Interviewer: The target is Corynebacterium thioredoxin: MAESVTVTQDTFRSSVIDAGRPVIVDFWASWCGPCRQMEPVLDSIAEDYDGRVTVAKVNVDEERLLASMYQIMSIPALLVFKDGHKVAELHGKQSRAALAETLDALV

The starting antibody Fv is: VH: QVQLQESGPGLVKPSQTLSLTCSFSGFSASDPDFVVGWIRQPSGKGLEWLAHIHWLDYKNYNPSLKSRLTISKDTSKNQVSLKITSVTAADTAVYFCAHFKRFYGSIPYWGQGTLVTVSS VL: DIQMTQSTSSLSASVGDRVTITCRASQSIDSYLNWYQQKPGKAVKLLIYYASTLESGVPSRFSGSGSGTDYTLTISSLQQEDFATYFCQQSIIEPFTFGQGTKLEIK

Structure prediction before any mutation:
Amino acid sequence: MAESVTVTQDTFRSSVIDAGRPVIVDFWASWCGPCRQMEPVLDSIAEDYDGRVTVAKVNVDEERLLASMYQIMSIPALLVFKDGHKVAELHGKQSRAALAETLDALV
Amino acid sequence: QVQLQESGPGLVKPSQTLSLTCSFSGFSASDPDFVVGWIRQPSGKGLEWLAHIHWLDYKNYNPSLKSRLTISKDTSKNQVSLKITSVTAADTAVYFCAHFKRFYGSIPYWGQGTLVTVSS
Amino acid sequence: DIQMTQSTSSLSASVGDRVTITCRASQSIDSYLNWYQQKPGKAVKLLIYYASTLESGVPSRFSGSGSGTDYTLTISSLQQEDFATYFCQQSIIEPFTFGQGTKLEIK
Repeated sequence: MAESVTVTQDTFRSSVIDAGRPVIVDFWASWCGPCRQMEPVLDSIAEDYDGRVTVAKVNVDEERLLASMYQIMSIPALLVFKDGHKVAELHGKQSRAALAETLDALV
Repeated sequence: QVQLQESGPGLVKPSQTLSLTCSFSGFSASDPDFVVGWIRQPSGKGLEWLAHIHWLDYKNYNPSLKSRLTISKDTSKNQVSLKITSVTAADTAVYFCAHFKRFYGSIPYWGQGTLVTVSS
Repeated sequence: DIQMTQSTSSLSASVGDRVTITCRASQSIDSYLNWYQQKPGKAVKLLIYYASTLESGVPSRFSGSGSGTDYTLTISSLQQEDFATYFCQQSIIEPFTFGQGTKLEIK
């Protein structure tokens, strides 16, 4: 069963930079209504792209430095990494179709 | 306790450059949550957001004014500066320095404001 | 840019009254709506952020509500010190924009 991976400052390199496949990173917080509304969409992506794309989650209240290093100023924000490099940014609430379009171009 | 104080010229002639300085204490420009910026209020009018600057020098400008604005910070002096080029009477306002709360975009800490008048 | 409209520019009320100030956004702002109080010669005060969260140190007679495009600041029992101008501000997308203000005058 494919699930999203919770990522911290300490695990960001291994889970995202060195992942060996594309990673979509969801910057979120528990108080963020739109972030919670995207959770089922991201769960669907994690399931449908199992083995091809990893869904990672970063809580911005817990990972203040990591969020700042990637200049996350508003949430939800989705960053896509491939081969250790950021290759896409998506800001605000995203549809399943928009996410799939972005990810299909990278797999 | 967080404090911000604006310093400016008071009077500026049209076509010149307006320079403002914000001196702050109670927080650090090295803090990952650092976001300081500028808001202005012409007399009897509403508030207008101008710009802010982030910990790693990421800058955001009001697009309507972007060609005339430059924001910068000096971490060693605990200061943030704003320059507005080619000023006109429309730039006459009280200028506020403020610390923004990241992600919410709310503004919990404001300076007292400094009046700048653009007049011949 | 998102326009913020406070349809009432001034409002008269008596001490003890319940006062309601409204703010409308030109598009949905997902509760990224903040309320401020401004008095002549004083620093601007944040009252409410994220539509309904009371800022620390602000009296509980202040409350915020709303969603989507329509938001309300309520003062449940007006006090003498509440004579001020009140501004709403959206923070969902830059440029951050403010309503034109509602001046609360005591009868």

Where do they meet?

Designer: Mainly at target loop residues Trp31 and Gln71 to Ile75, and the helix bearing Arg64. All structures and binding effects here are computed, not measured. Numbering is sequential along each chain, and residues without a chain label are the target's.

Interviewer: What comes of heavy-chain Asp33→Tyr, Phe103→Ile and Tyr104→Lys?

Designer: The variant is far inferior by the score to the start, our template, and has no reliable pose. It gives up a CDR-H1 salt bridge to Arg64 and CDR-H3 rings lying against Trp31. Any of these losses could matter.

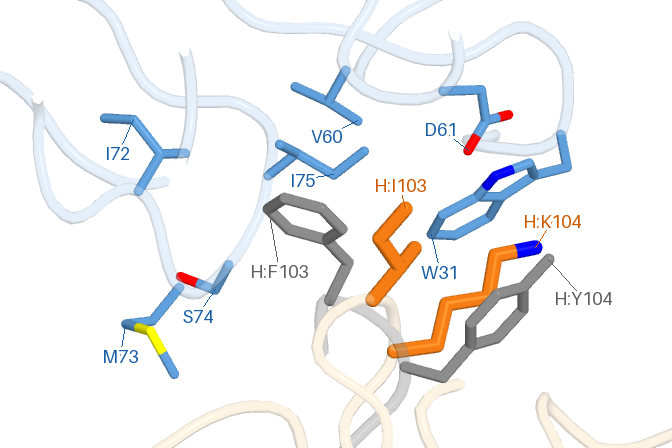
Heavy-chain Phe103→Ile and Tyr104→Lys are overlaid on the template near Trp31 and Ile72, with old side chains gray, new ones orange and target residues blue. In every panel, a dashed line is a polar contact in that particular model; the discussion ignores those that don't recur across predictions.

Interviewer: And heavy-chain Pro32→Met with Leu56→Phe?

Designer: They are expected to hurt badly, leaving the pose uncertain. The CDR-H1 proline's backbone hydrogen-bonds to Ser68, while the CDR-H2 leucine grazes Ser68 and Met69. Methionine may loosen its loop, or phenylalanine may crowd the helix.

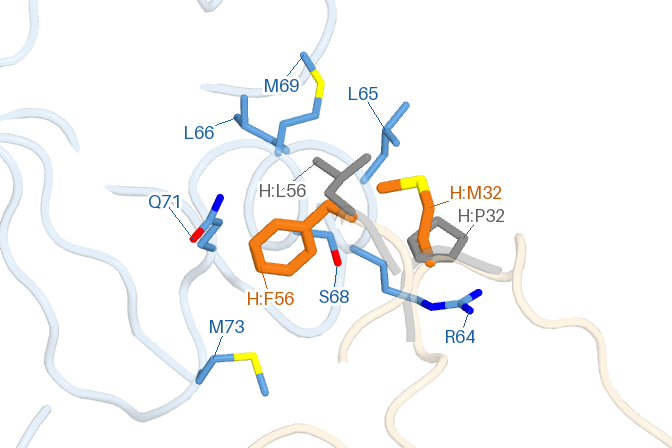
Heavy-chain Pro32→Met and Leu56→Phe are overlaid on the template near Ser68 and Met69.

Interviewer: Heavy-chain Arg102→Asn with light-chain Tyr50→Met?

Designer: This greatly underperforms in silico, with no dependable placement. The CDR-H3 arginine bonds to Arg64's backbone, and the CDR-L2 tyrosine meets Trp31 and bonds to Gly33's backbone. Asparagine probably lacks the reach, and methionine has no hydroxyl.

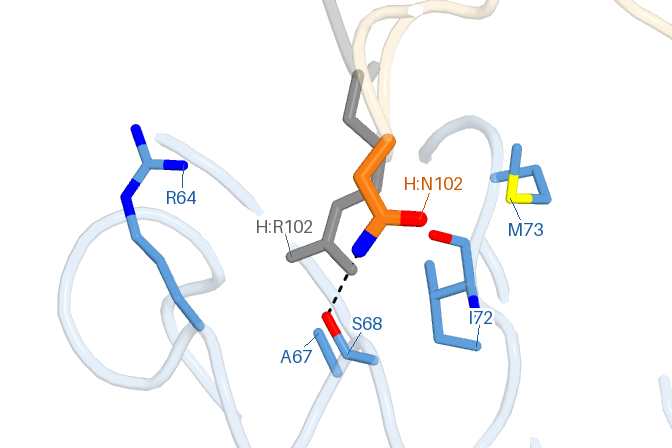
Heavy-chain Arg102→Asn appears beside Arg64, Ser68 and Met73.

Interviewer: What about heavy-chain Arg102→Lys and Phe103→Pro?

Designer: The pair is far inferior by the score, its pose unresolved. Lysine keeps the charge but not arginine's branched hydrogen-bonding tip. Proline removes a ring nestled among Trp31, Val60, Ala67 and Ile72, and may disrupt backbone pairing with Met73.

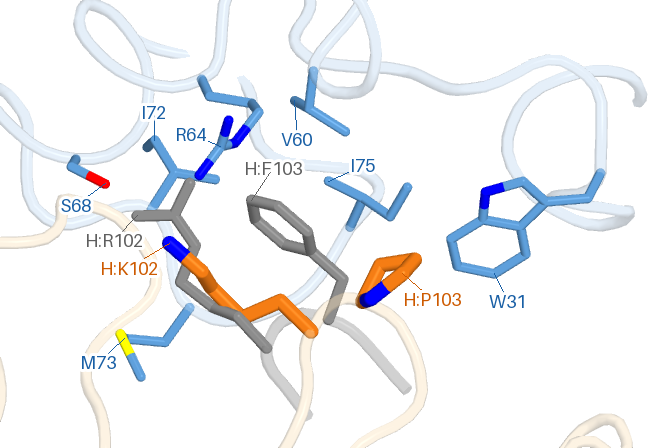
Heavy-chain Arg102→Lys and Phe103→Pro are overlaid on the template near Trp31 and Arg64.

Interviewer: Heavy-chain Trp55→Val and Tyr58→Arg?

Designer: This variant greatly outperforms the start in silico and becomes the template. In CDR-H2, valine only brushes Leu65, where tryptophan rested, while arginine keeps the Gln71 contact and adds Met69. Heavy-chain Leu56 now meets Leu65, and heavy-chain Phe100 meets Met73. Less bulk may let the loops settle, though neither swap is tested alone.

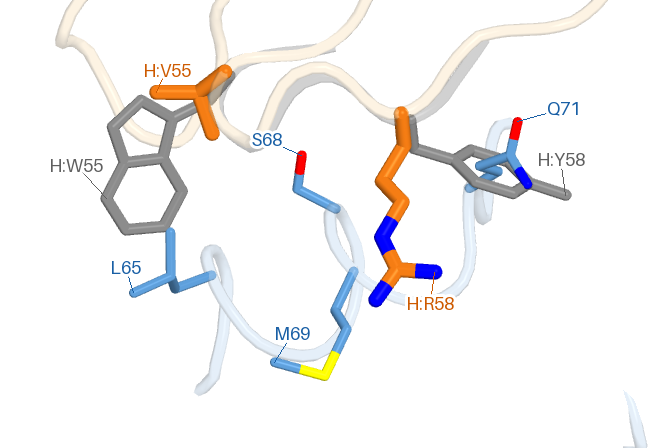
Heavy-chain Trp55→Val and Tyr58→Arg appear near Leu65 and Gln71, with the old binder overlaid on the new pose.

Interviewer: Heavy-chain Phe103→Ser with light-chain Asp30→Glu and Ile92→Val?

Designer: These are expected to hurt severely, and no clear pose emerges. Serine probably leaves the ring's hydrophobic pocket empty. The milder light-chain swaps could also disturb CDR-L1's bond to Lys93 and CDR-L3's contact with Gly92.

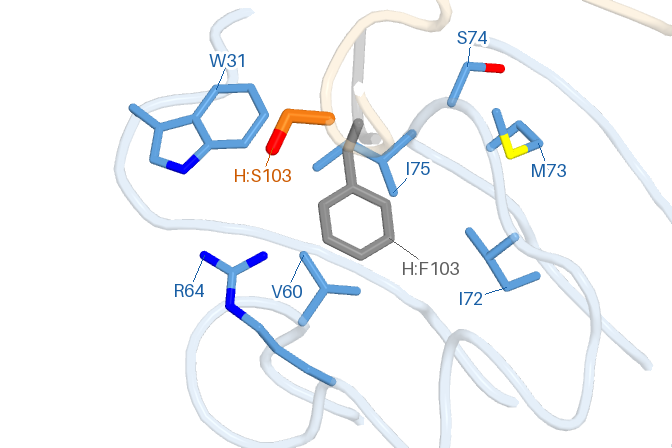
Heavy-chain Phe103→Ser is overlaid on the template near Trp31, Val60 and Ile75.

Interviewer: Heavy-chain His54→Trp, Phe103→Met and Gly105→Trp?

Designer: The variant underperforms heavily in silico and cannot be placed reliably. The CDR-H2 histidine lies against Gln71 and Met73, and the CDR-H3 glycine pairs with Met73's backbone. Tryptophans may not fit there, and methionine may fill the pocket less well.

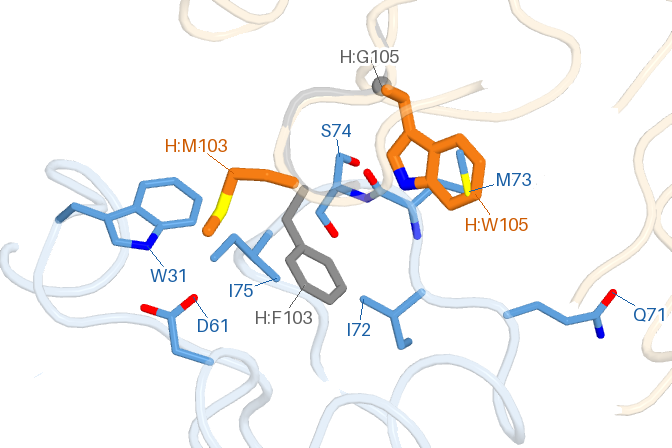
Heavy-chain Phe103→Met and Gly105→Trp are overlaid on the template near Trp31 and Met73.

Interviewer: How do heavy-chain Asp33→Tyr, His54→Ser and Phe100→Met fare?

Designer: They are far inferior by the score, without a trustworthy pose. Tyrosine cannot keep the Arg64 salt bridge, and replacing the other residues' rings probably weakens the packing around Met73.

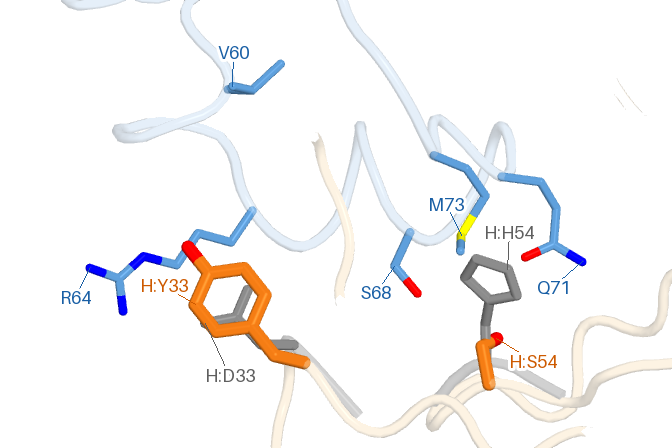
Heavy-chain Asp33→Tyr and His54→Ser appear with Arg64, Gln71 and Met73.

Interviewer: Heavy-chain Tyr104→Met with light-chain Ile93→Leu?

Designer: This is superior by the score, so both swaps enter the template. Methionine still meets Trp31, and the CDR-L3 leucine still meets His91. Heavy-chain Arg102 gains a hydrogen bond to Ser68, and heavy-chain Phe103 gains backbone pairing with Ile75. A flexible neighbor may help them seat, but the credit cannot be divided.

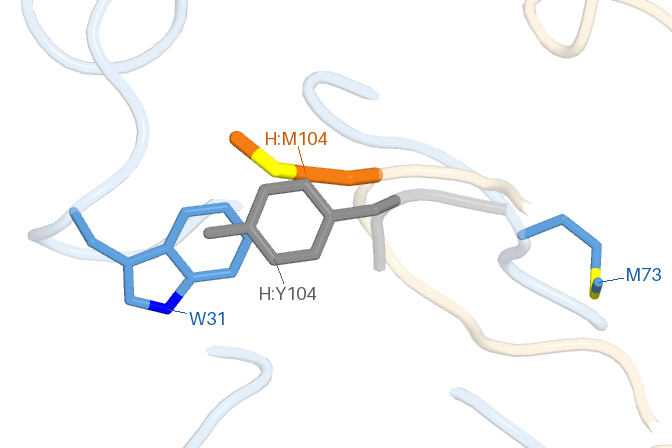
Heavy-chain Tyr104→Met appears beside Trp31 and Met73.

Interviewer: Heavy-chain Val35→Leu and Phe103→Asp?

Designer: They are expected to hurt greatly, and the pose is uncertain. Aspartate would bury a charge in the hydrophobic pocket, while the larger leucine in CDR-H1 could crowd Met73.

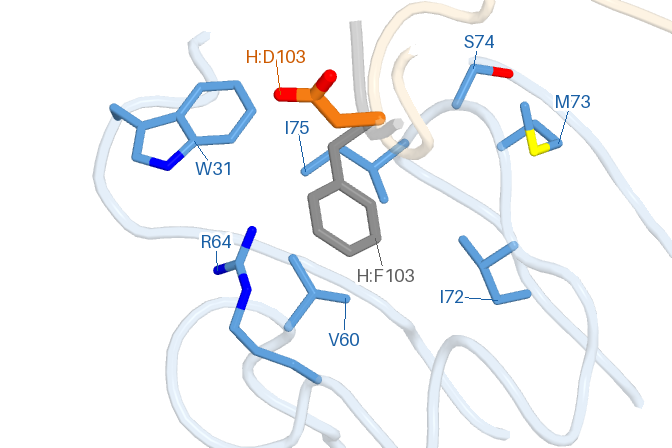
Heavy-chain Phe103→Asp is overlaid on the template near Trp31, Val60 and Ile72.

Interviewer: Heavy-chain Arg102→Gln with light-chain Ile92→Leu?

Designer: In silico this underperforms by a wide margin, with no settled pose. Although close to Arg64's like charge, the arginine bonds to that residue's backbone and to Ser68, which shorter glutamine may not manage. Leucine might also fit differently against Gly92.

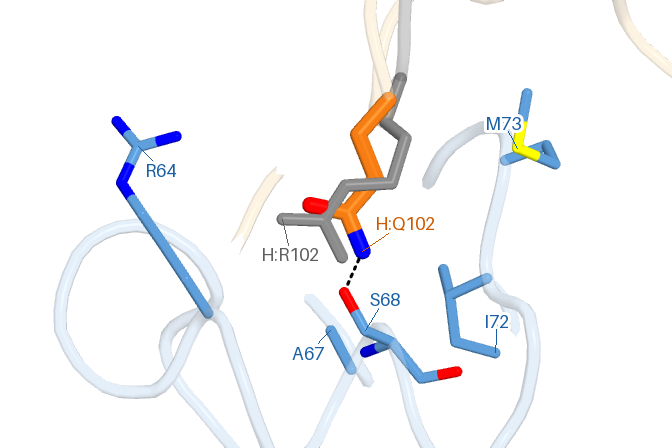
Heavy-chain Arg102→Gln appears with Arg64, Ser68 and Met73.

Interviewer: Heavy-chain Pro32→Ile with light-chain Tyr50→Gly and Ile92→Pro?

Designer: The result is far inferior by the score and lacks a reliable placement. In the template, the proline meets Leu65 and Ser68, the tyrosine skims Pro34, and the isoleucine touches Gly92. Each swap alters backbone freedom, so the loops may lose their shapes.

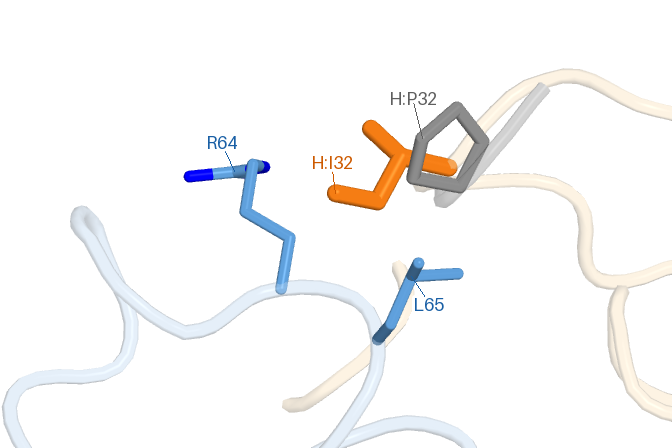
Heavy-chain Pro32→Ile is overlaid on the template near Arg64 and Leu65.

Interviewer: What of heavy-chain Arg58→Gln and Asn60→His?

Designer: They are about level by the score, so the template stays. Glutamine bonds to the backbone of Ser68 instead of Met69, and histidine keeps asparagine's bond to Gln71. This part of CDR-H2 seems to accept different polar side chains.

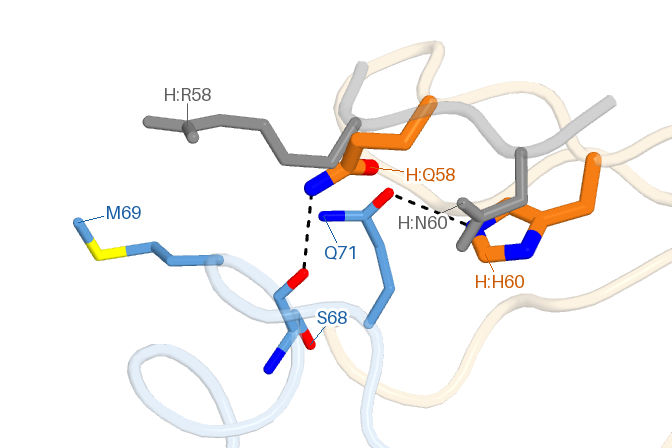
Heavy-chain Arg58→Gln and Asn60→His appear with Ser68, Met69 and Gln71.

Interviewer: Heavy-chain Met104→Val with light-chain Leu93→Ile and Phe96→Ile?

Designer: These are expected to hurt substantially. Valine still touches Trp31, but the swapped CDR-L3 residues lose steady contact with His91 and Met73. The pose shifts, and heavy-chain Val35 and His52 also leave Met73, suggesting that its enclosure matters.

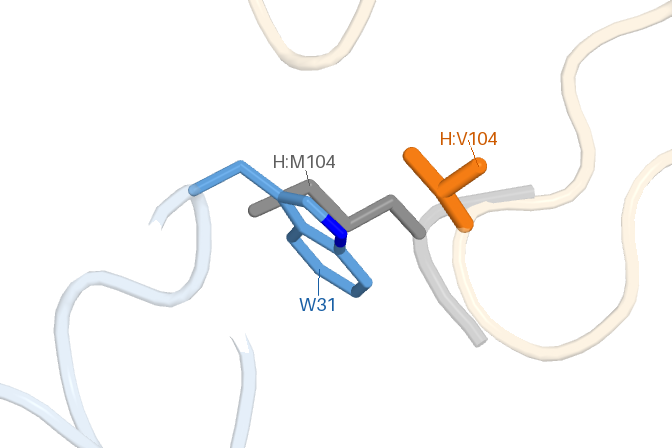
Heavy-chain Met104→Val appears beside Trp31, with the old binder overlaid on the new pose.

Interviewer: Heavy-chain Val55→Trp and Arg102→Leu?

Designer: The pair underperforms sharply in silico. Tryptophan lies more fully against the helix, but leucine keeps only the Met73 contact, losing the bonds to Arg64 and Ser68, and the pose moves. Extra packing apparently does not compensate.

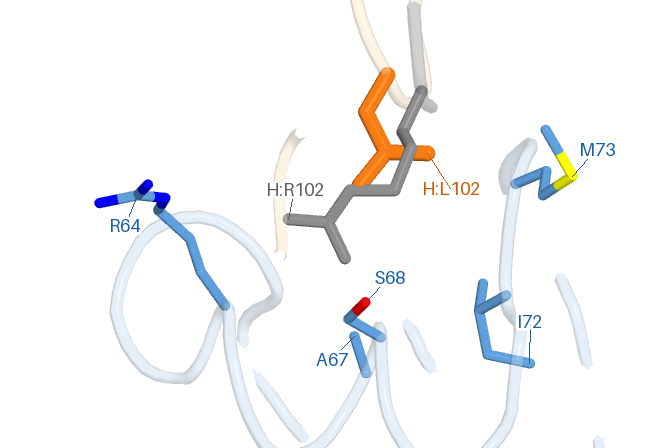
Heavy-chain Arg102→Leu appears with Arg64, Ser68 and Met73.

Interviewer: Heavy-chain Leu56→Ile and Asn60→Ser with light-chain Leu93→Ile?

Designer: This variant is superior by the score and becomes the template. Heavy-chain Ile56 keeps Leu65 but releases Met69, and serine preserves the Gln71 bond. Light-chain Ile93 holds His91 here, so that swap alone probably doesn't explain the earlier loss. Light-chain Tyr50 now rests on Pro34, but these small changes don't clearly explain the gain.

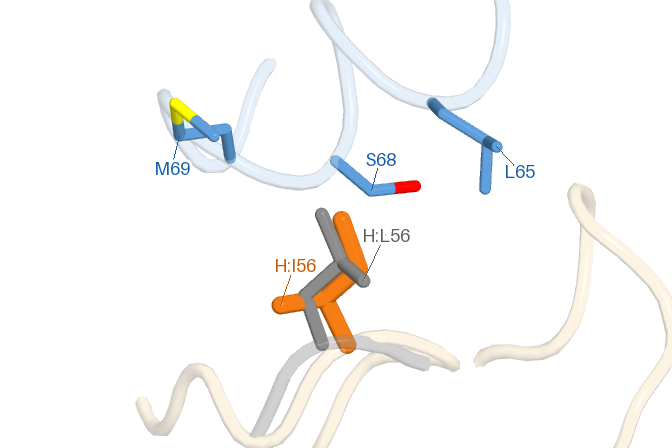
Heavy-chain Leu56→Ile appears beside Leu65, Ser68 and Met69.

Interviewer: Which design is best overall?

Designer: That template, which is far superior to the start by the score and has a confidently predicted interface. It carries heavy-chain Trp55→Val, Leu56→Ile, Tyr58→Arg, Asn60→Ser and Tyr104→Met, with the starting light chain: VH: QVQLQESGPGLVKPSQTLSLTCSFSGFSASDPDFVVGWIRQPSGKGLEWLAHIHVIDRKSYNPSLKSRLTISKDTSKNQVSLKITSVTAADTAVYFCAHFKRFMGSIPYWGQGTLVTVSS VL: DIQMTQSTSSLSASVGDRVTITCRASQSIDSYLNWYQQKPGKAVKLLIYYASTLESGVPSRFSGSGSGTDYTLTISSLQQEDFATYFCQQSIIEPFTFGQGTKLEIK

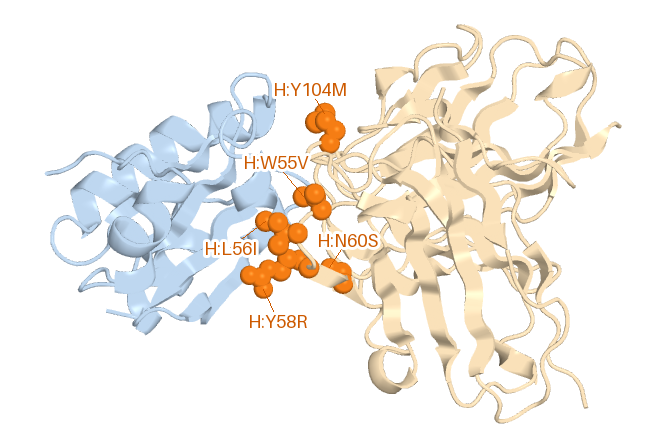
The final complex shows the target in pale blue and the binder in pale orange, with side chains that differ from the start as orange spheres.

Interviewer: So what does this target want from a binder?

Designer: The predictions favor a phenyl ring at heavy-chain 103, filling the pocket of Trp31, Val60, Ala67, Ile72 and Ile75 while its backbone pairs with Met73 and Ile75. They favor heavy-chain Arg102 hydrogen-bonding to the helix and an acid at heavy-chain 33 facing Arg64. Met73 is best enclosed by heavy-chain Val35, His52, His54 and Phe100 with light-chain Phe96.

The preferred designs have compact hydrophobic residues at heavy-chain 55 and 56, polar ones at heavy-chain 58 and 60 near Gln71, and heavy-chain Met104 against Trp31. Replacing the pocket ring, shortening heavy-chain Arg102, crowding or uncovering Met73, and changing loop prolines or glycines are all expected to hurt. Because every variant combines swaps, each single-position preference remains an inference.